The binder covered a patch of 7,8-dihydroneopterin aldolase from Alkalilimnicola ehrlichii made up of a short helical stretch, the loop that follows it and parts of the neighbouring strands. The patch mixed charged side chains with exposed nonpolar ones, and the binder was an antibody Fv. All structures and effects on binding reported here came from a structure prediction model, and none was measured in a laboratory.

Target sequence: MSVGEFMDTVSIEGLRLATVIGVFEWEREVQQTLGLDLVLQVDIAAAASSDRLEDTVDYGALAADLAGFYQESRYQLVEALAEATAKRVLSRYPVVSTVTVRLAKPVKVPPAGNFDAVVTIARGRAAS

Starting design: VH: EVQLVESGGGLIQPGGSLRLSCAASGFTFSKYSMSWVRQAPGKGLEWVSVITDDGDINYADSVKGRFTISRDNSKNTLYLQMSSLRAEDTAVYYCARLADTFMAYWGQGTMVTVSS VL: DIQMTQSPFTLSASVGDRVTITCRASQSVGLNVNWYQQKPGKAPKLLIYAAHFLYSGVPSRFSGSESGTDFTLTISSLQPEDFATYYCQQDYSDKDTFGQGTKVEIK

In silico complex, binder last:
């Protein structure tokens, strides 16, 4: 709980989005599934009072928008895609003051097995 | 266009040796892992061996110690040196280019028959 | 070694039928299962990778799904060109294994 009165968040967790990602030549030819979590800092007070969707984040519409964006994306670096994700959220959702993006890429590294390479970034409107 | 062309198959007696080649074109050969897969007449697919882009190698237990996979990146060619051949090695041998670890492109195969 | 058990080993169906082929892994393999089609006298062709991704150029009537260690290839409306033998394959371990194959015959 923040000392400031506008630390409310809306979170989207466990999105699985297909995209082209990675630097290896084979990665340019196939889609891979990334895990995406978002934490959106929004002032919930207006939506809580009005009971109107336009006063908050339509997380169904956001998820669908990001699925389409990822489907068309061909980034090499997870960092670059995470940055592009943050910029897209801030540009399309004026009510969001800060977005935290956690983007997980499954990798296979024998003999270590399967694990995620994870990038987490946070972006606000004044910093950019 | 990705192309893989196997050659070197034929009739050989048990105990003999044979070297298969797979000529690759249409992609940067050195950046892809490659596999050999075989199929005995009327039977299913059996993985034989893999060589990764960084040179790691593995074999099916049925061929380990008798078969050697190698690659020559300057010639865009994958090899399978087979020795101590047995009747059960009779099969069509395919080379395959891997994406990650799955076989996105296959050659047409070359037939190896081990018979007296 | 990880064993992949396909069923059925043969299947007869009519054009337009929904066809389902299953493959069971002997242990957890995550989503590391691929599906191949092979027509007589031809090399195998990749259909599905990572359990559910449709490979480029593969018709949308093909799909893949999974539940635990059970993997399914579905053809939503069988076409004359779909009669072939289908193989699942795990690529989780450093030793690949294929299922024994399922021959789809058109009545």

Binder residues carry the prefix H: for the heavy chain or L: for the light chain, and residues without a prefix belong to the target. Numbering runs sequentially along each chain and follows no antibody scheme.

In the starting design, which served as the first working design, the heavy chain covered the helix. H:Lys31 formed a salt bridge with Glu25 and H:Arg97 one with Glu29, while H:Tyr32, H:Ala99 and H:Asp100 lay against Trp26. H:Phe102 and L:Tyr49 both rested on Val30. Lys108 received hydrogen bonds from H:Thr101 and L:Asn32 and paired with L:Asp91.

## Variant 1: L:Phe53 to leucine

With leucine in place of L:Phe53, in CDR-L2, the variant was expected to bind the target more tightly than the starting design. The phenylalanine had spread across Ala18, Gln31, Gln32 and Thr33, whereas leucine touched only Gln31. New contacts appeared elsewhere: L:Leu31 packed against Thr33, L:His52 hydrogen-bonded to it, and the framework residue L:Glu66 formed a salt bridge with Arg16. The smaller side chain may have let the light chain settle closer to the strands. This variant became the working design.

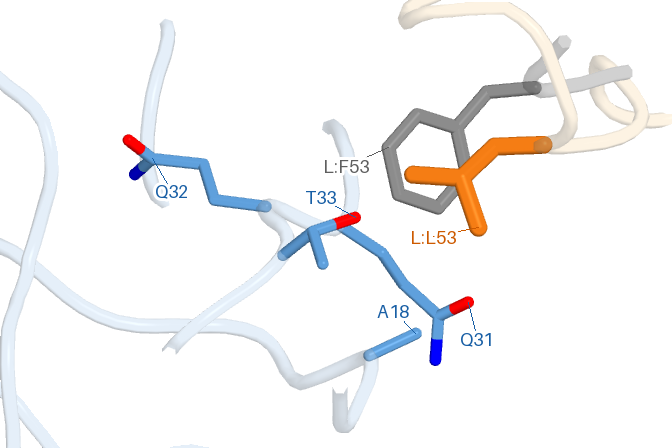
Leucine in place of L:Phe53, with the old side chain in gray, the new one in orange and target residues Ala18, Gln31, Gln32 and Thr33 in blue. Here and below, any dashes link polar atoms that lie close in one sampled model; a bond that most other predictions lack is treated as absent in the text.

## Variant 2: L:Leu53 to arginine

Target binding was next assessed with arginine in place of L:Leu53, and it was predicted to be far weaker than for the working design. Leucine had rested on Gln31, but the arginine variant could not be placed on the target with confidence, so there were no new contacts to compare. A long, charged side chain may have been hard to accommodate where two nonpolar ones had fitted. Leucine was retained.

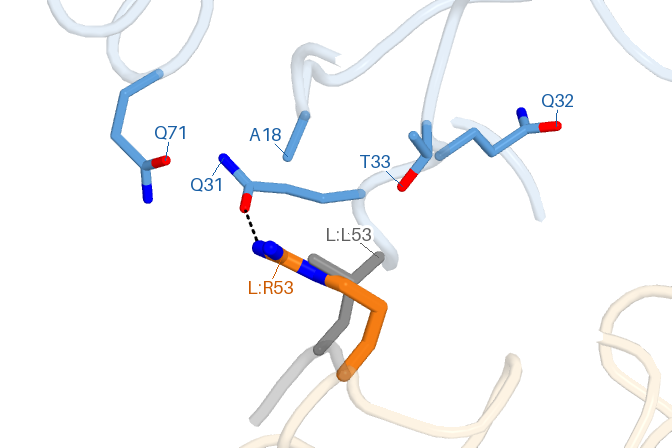
Arginine in place of L:Leu53, shown with Ala18, Gln31, Gln32, Thr33 and Gln71.

## Variant 3: L:His52 to tyrosine

Tyrosine in place of L:His52, also in CDR-L2, appeared to leave the predicted affinity higher. Like histidine, tyrosine hydrogen-bonded to Thr33, and it additionally packed against that residue. The larger ring probably added buried surface without giving up the polar contact, enough to outweigh a lost contact between L:Tyr92 and Asn114. The change was carried forward.

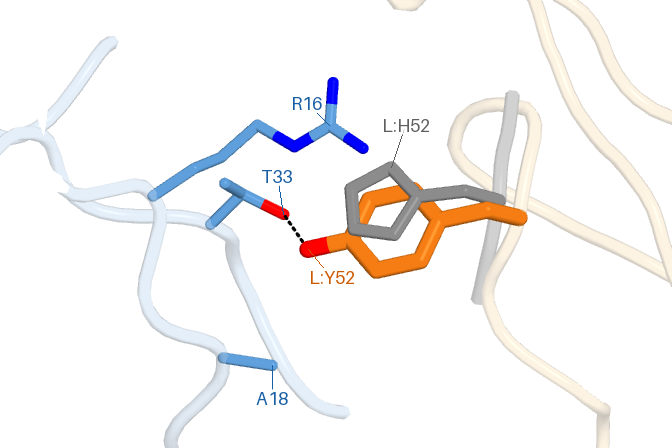
Tyrosine in place of L:His52, shown with Arg16, Ala18 and Thr33.

## Variant 4: H:Asp100 to asparagine

Asparagine in place of H:Asp100, in CDR-H3, was classed by the prediction as roughly neutral for affinity. Both side chains lay against Trp26, suggesting that this contact relied on shape more than on charge. Around Lys108, hydrogen bonds from H:Thr101 and L:Asn32 gave way to backbone hydrogen bonds involving L:Tyr92 and L:Ser93, and L:Tyr92 regained its contact with Asn114. These gains and losses may have cancelled, and the working design kept its aspartate.

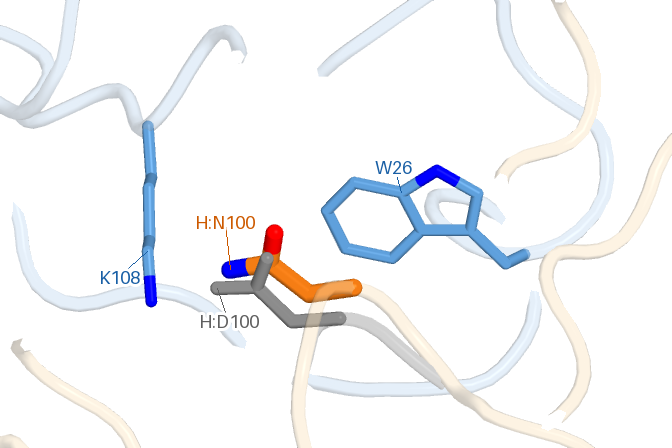
Asparagine in place of H:Asp100, shown with Trp26 and Lys108.

## Variant 5: L:Asn32 to serine

The computed verdict on serine in place of L:Asn32, in CDR-L1, was that it made little difference. Serine hydrogen-bonded to Lys108 as asparagine had done. Either small polar side chain seemed able to offer an oxygen to the lysine's amino group. The change was not adopted.

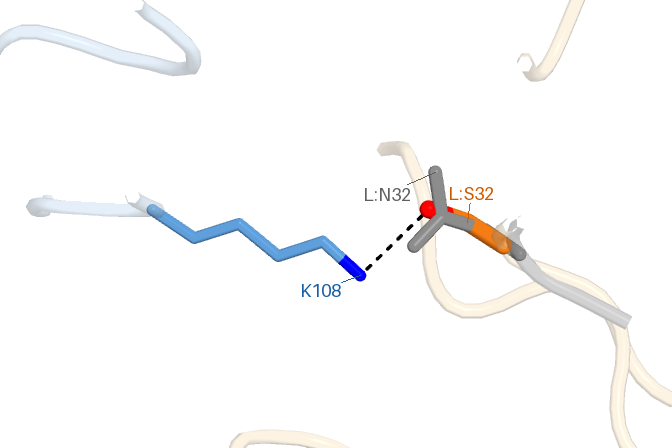
Serine in place of L:Asn32, shown with Lys108.

## Variant 6: H:Asp56 to tyrosine

Once the binder acquired tyrosine in place of H:Asp56, in CDR-H2, the complex was predicted to be more stable. The aspartate had only grazed Pro110, whereas tyrosine packed against both Pro110 and Pro111. H:Thr101 also gained a packing contact with Lys108. Proline rings stack well against aromatic faces and offer little to a carboxylate, which probably accounted for the gain. This variant became the working design.

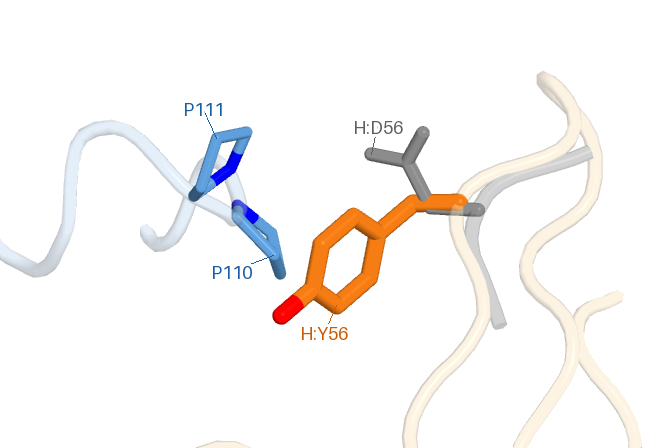
Tyrosine in place of H:Asp56, shown with Pro110 and Pro111.

## Variant 7: L:Asp91 to glutamate

The variant with glutamate in place of L:Asp91, in CDR-L3, was expected to bind far more weakly than the working design. Aspartate had made both a backbone hydrogen bond and a salt bridge with Lys108. Glutamate kept only the former, and H:Ala99 lost its contact with Val30. Since the charge was unchanged, the extra methylene presumably carried the carboxylate out of position. Aspartate was retained.

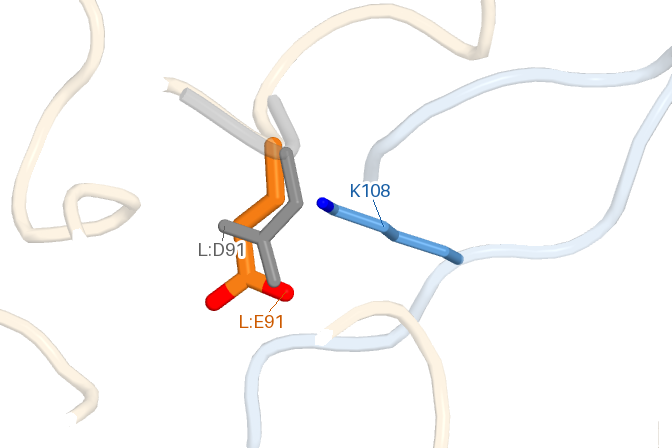
Glutamate in place of L:Asp91, shown with Lys108.

## Variant 8: L:Tyr55 to phenylalanine

When binding was assessed with phenylalanine in place of L:Tyr55, in CDR-L2, it was predicted to be about as strong as before. The tyrosine had only brushed Val30, and phenylalanine made no consistent contact with the target. The hydroxyl group apparently contributed little at this edge of the interface. The working design was left as it was.

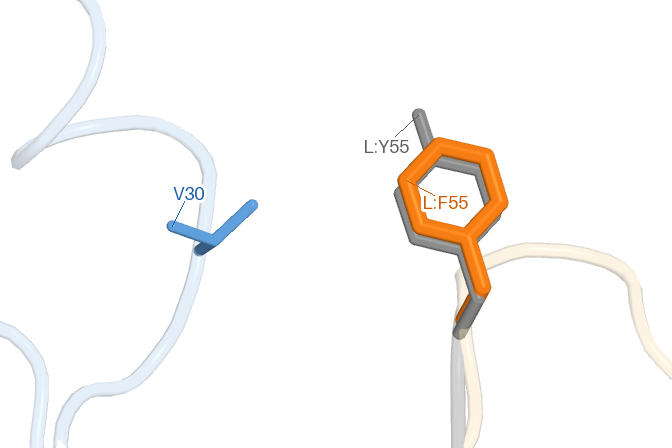
Phenylalanine in place of L:Tyr55, shown with Val30.

## Variant 9: H:Asp100 to asparagine

Asparagine in place of H:Asp100, now in a design containing H:Tyr56, seemed to leave the predicted affinity about where it was. The contact with Trp26 persisted, and this time nothing shifted around Lys108. The result again suggested that the negative charge was dispensable here. The change was not carried forward.

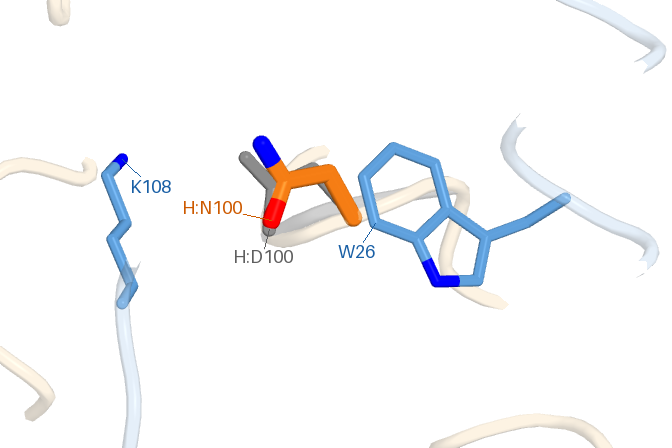
Asparagine in place of H:Asp100, shown with Trp26 and Lys108.

## Variant 10: H:Tyr56 to isoleucine

Isoleucine in place of H:Tyr56 was classed as reducing the computed affinity. It still packed against Pro110 but no longer reached Pro111. Nonpolar character alone therefore seemed insufficient: like the original aspartate, isoleucine lacked a broad ring that could span both prolines. Tyrosine was retained.

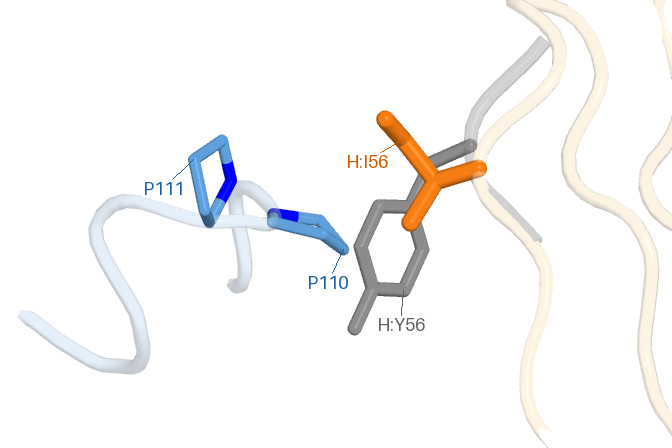
Isoleucine in place of H:Tyr56, shown with Pro110 and Pro111.

## Variant 11: L:Asp91 to tyrosine

For tyrosine in place of L:Asp91, the predicted effect on binding was strongly detrimental. The backbone hydrogen bond with Lys108 survived, but the salt bridge did not. Hydrogen bonds from H:Thr101 to Lys108 and from H:Thr28 to Glu25 also disappeared, as did the contact between H:Ala99 and Val30. A new backbone hydrogen bond between L:Ser93 and Lys108 did not compensate. The bulky, neutral ring probably disturbed the fit as well as removing the lysine's counter-charge, and it was not adopted.

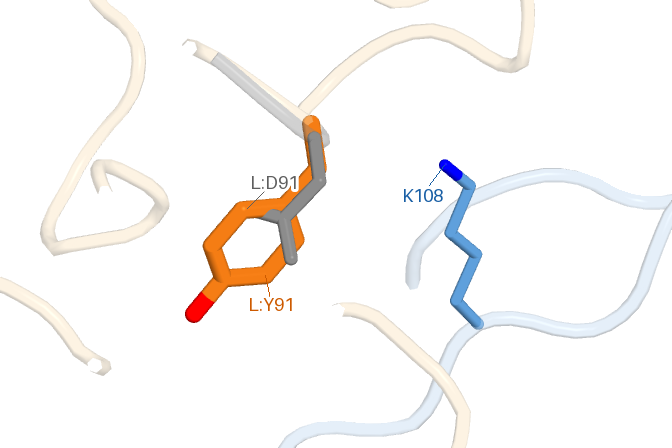
Tyrosine in place of L:Asp91, shown with Lys108.

## Variant 12: L:Asp91 to histidine

If the binder carried histidine in place of L:Asp91, the modelled complex was far less stable. Again the backbone hydrogen bond with Lys108 remained, L:Ser93 added another, and the salt bridge was lost. H:Thr101 no longer hydrogen-bonded to or packed against Lys108, and H:Ala99 came away from Val30. Glutamate, tyrosine and histidine all broke the ion pair and loosened a CDR-H3 contact, suggesting that the site needed both the charge and the short reach of aspartate. The working design kept it.

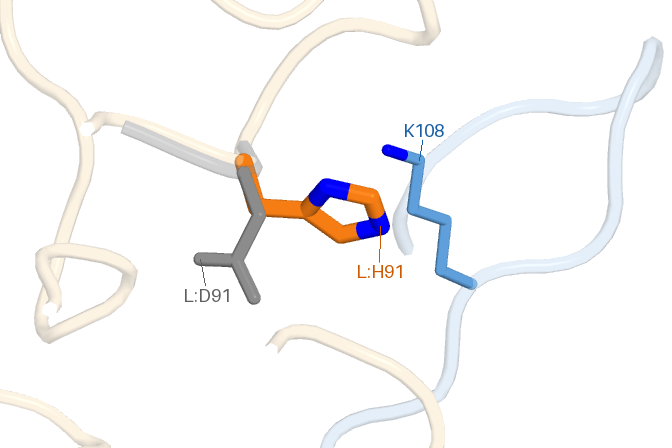
Histidine in place of L:Asp91, shown with Lys108.

## Variant 13: L:Asp94 to threonine

With threonine in place of L:Asp94, in CDR-L3, the variant was expected to bind about as tightly as the working design. Both residues lay against Pro110. The contact seemed to require no charge, and the two side chains were of similar size. The change was not carried forward.

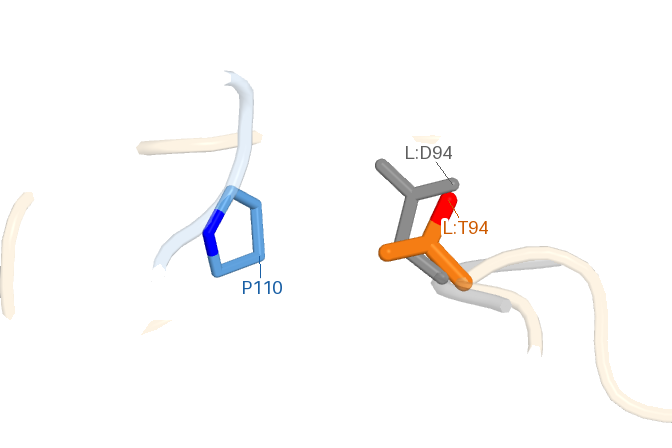
Threonine in place of L:Asp94, shown with Pro110.

## Variant 14: L:Tyr49 to leucine

Binding with leucine in place of L:Tyr49, a framework residue adjoining CDR-L2, was predicted to be far weaker than for the working design. The tyrosine had packed against Val30 and hydrogen-bonded to the backbone of Gln31. The leucine variant yielded no reliable binding pose, so its contacts could not be read. Leucine lacks both the flat ring and the hydroxyl, and either loss could have been responsible. Tyrosine was retained.

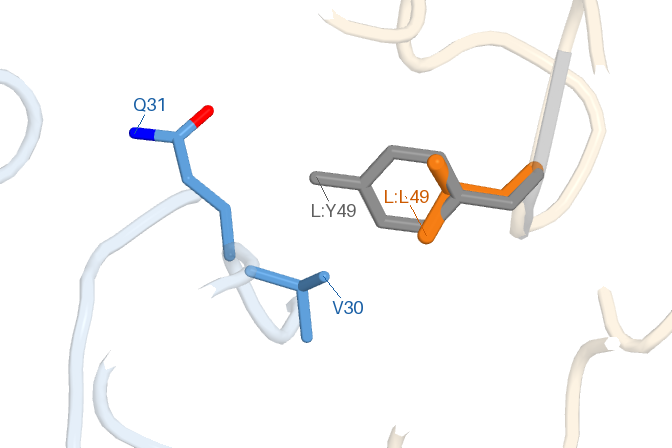
Leucine in place of L:Tyr49, with the variant laid onto the earlier design's pose and shown with Val30 and Gln31.

## The final design

The best design overall was variant 6, which combined leucine in place of L:Phe53, tyrosine in place of L:His52 and tyrosine in place of H:Asp56. It was predicted to bind far better than the starting design, and its interface was modelled with confidence.

Final design: VH: EVQLVESGGGLIQPGGSLRLSCAASGFTFSKYSMSWVRQAPGKGLEWVSVITDDGYINYADSVKGRFTISRDNSKNTLYLQMSSLRAEDTAVYYCARLADTFMAYWGQGTMVTVSS VL: DIQMTQSPFTLSASVGDRVTITCRASQSVGLNVNWYQQKPGKAPKLLIYAAYLLYSGVPSRFSGSESGTDFTLTISSLQPEDFATYYCQQDYSDKDTFGQGTKVEIK

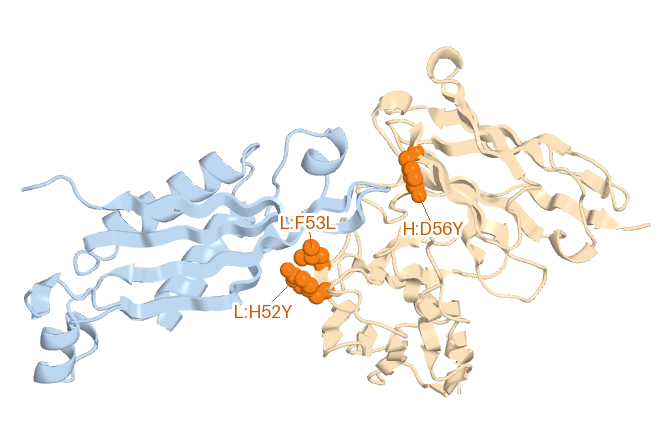
The whole final complex, with the target in pale blue, the binder in pale orange and the side chains that differ from the start as orange spheres.

## What the predictions favored

The predictions favored a short acidic side chain opposite Lys108, supplied by L:Asp91 and supported by hydrogen bonds from H:Thr101 and L:Asn32. They also favored tyrosine at three places: L:Tyr49 against Val30 and the Gln31 backbone, L:Tyr52 against Thr33 and Arg16, and H:Tyr56 across Pro110 and Pro111. Beside Gln31, the moderately sized, nonpolar L:Leu53 was preferred, and its arrival coincided with the pairing of L:Glu66 with Arg16.

On the helical side, H:Tyr32 covered Glu25, Trp26 and Glu29, H:Arg97 paired with Glu29, and H:Phe102 rested on the adjacent Val30, although none of these binder residues was varied. H:Asp100, L:Asn32, L:Tyr55 and L:Asp94 each tolerated the one similarly sized or slightly smaller replacement tried, without predicted benefit.

The predictions argued most strongly against a longer or ring-bearing side chain in place of L:Asp91, arginine in place of L:Leu53 and leucine in place of L:Tyr49. To a lesser degree, they disfavored a side chain in place of H:Tyr56 that was too small to cover both prolines.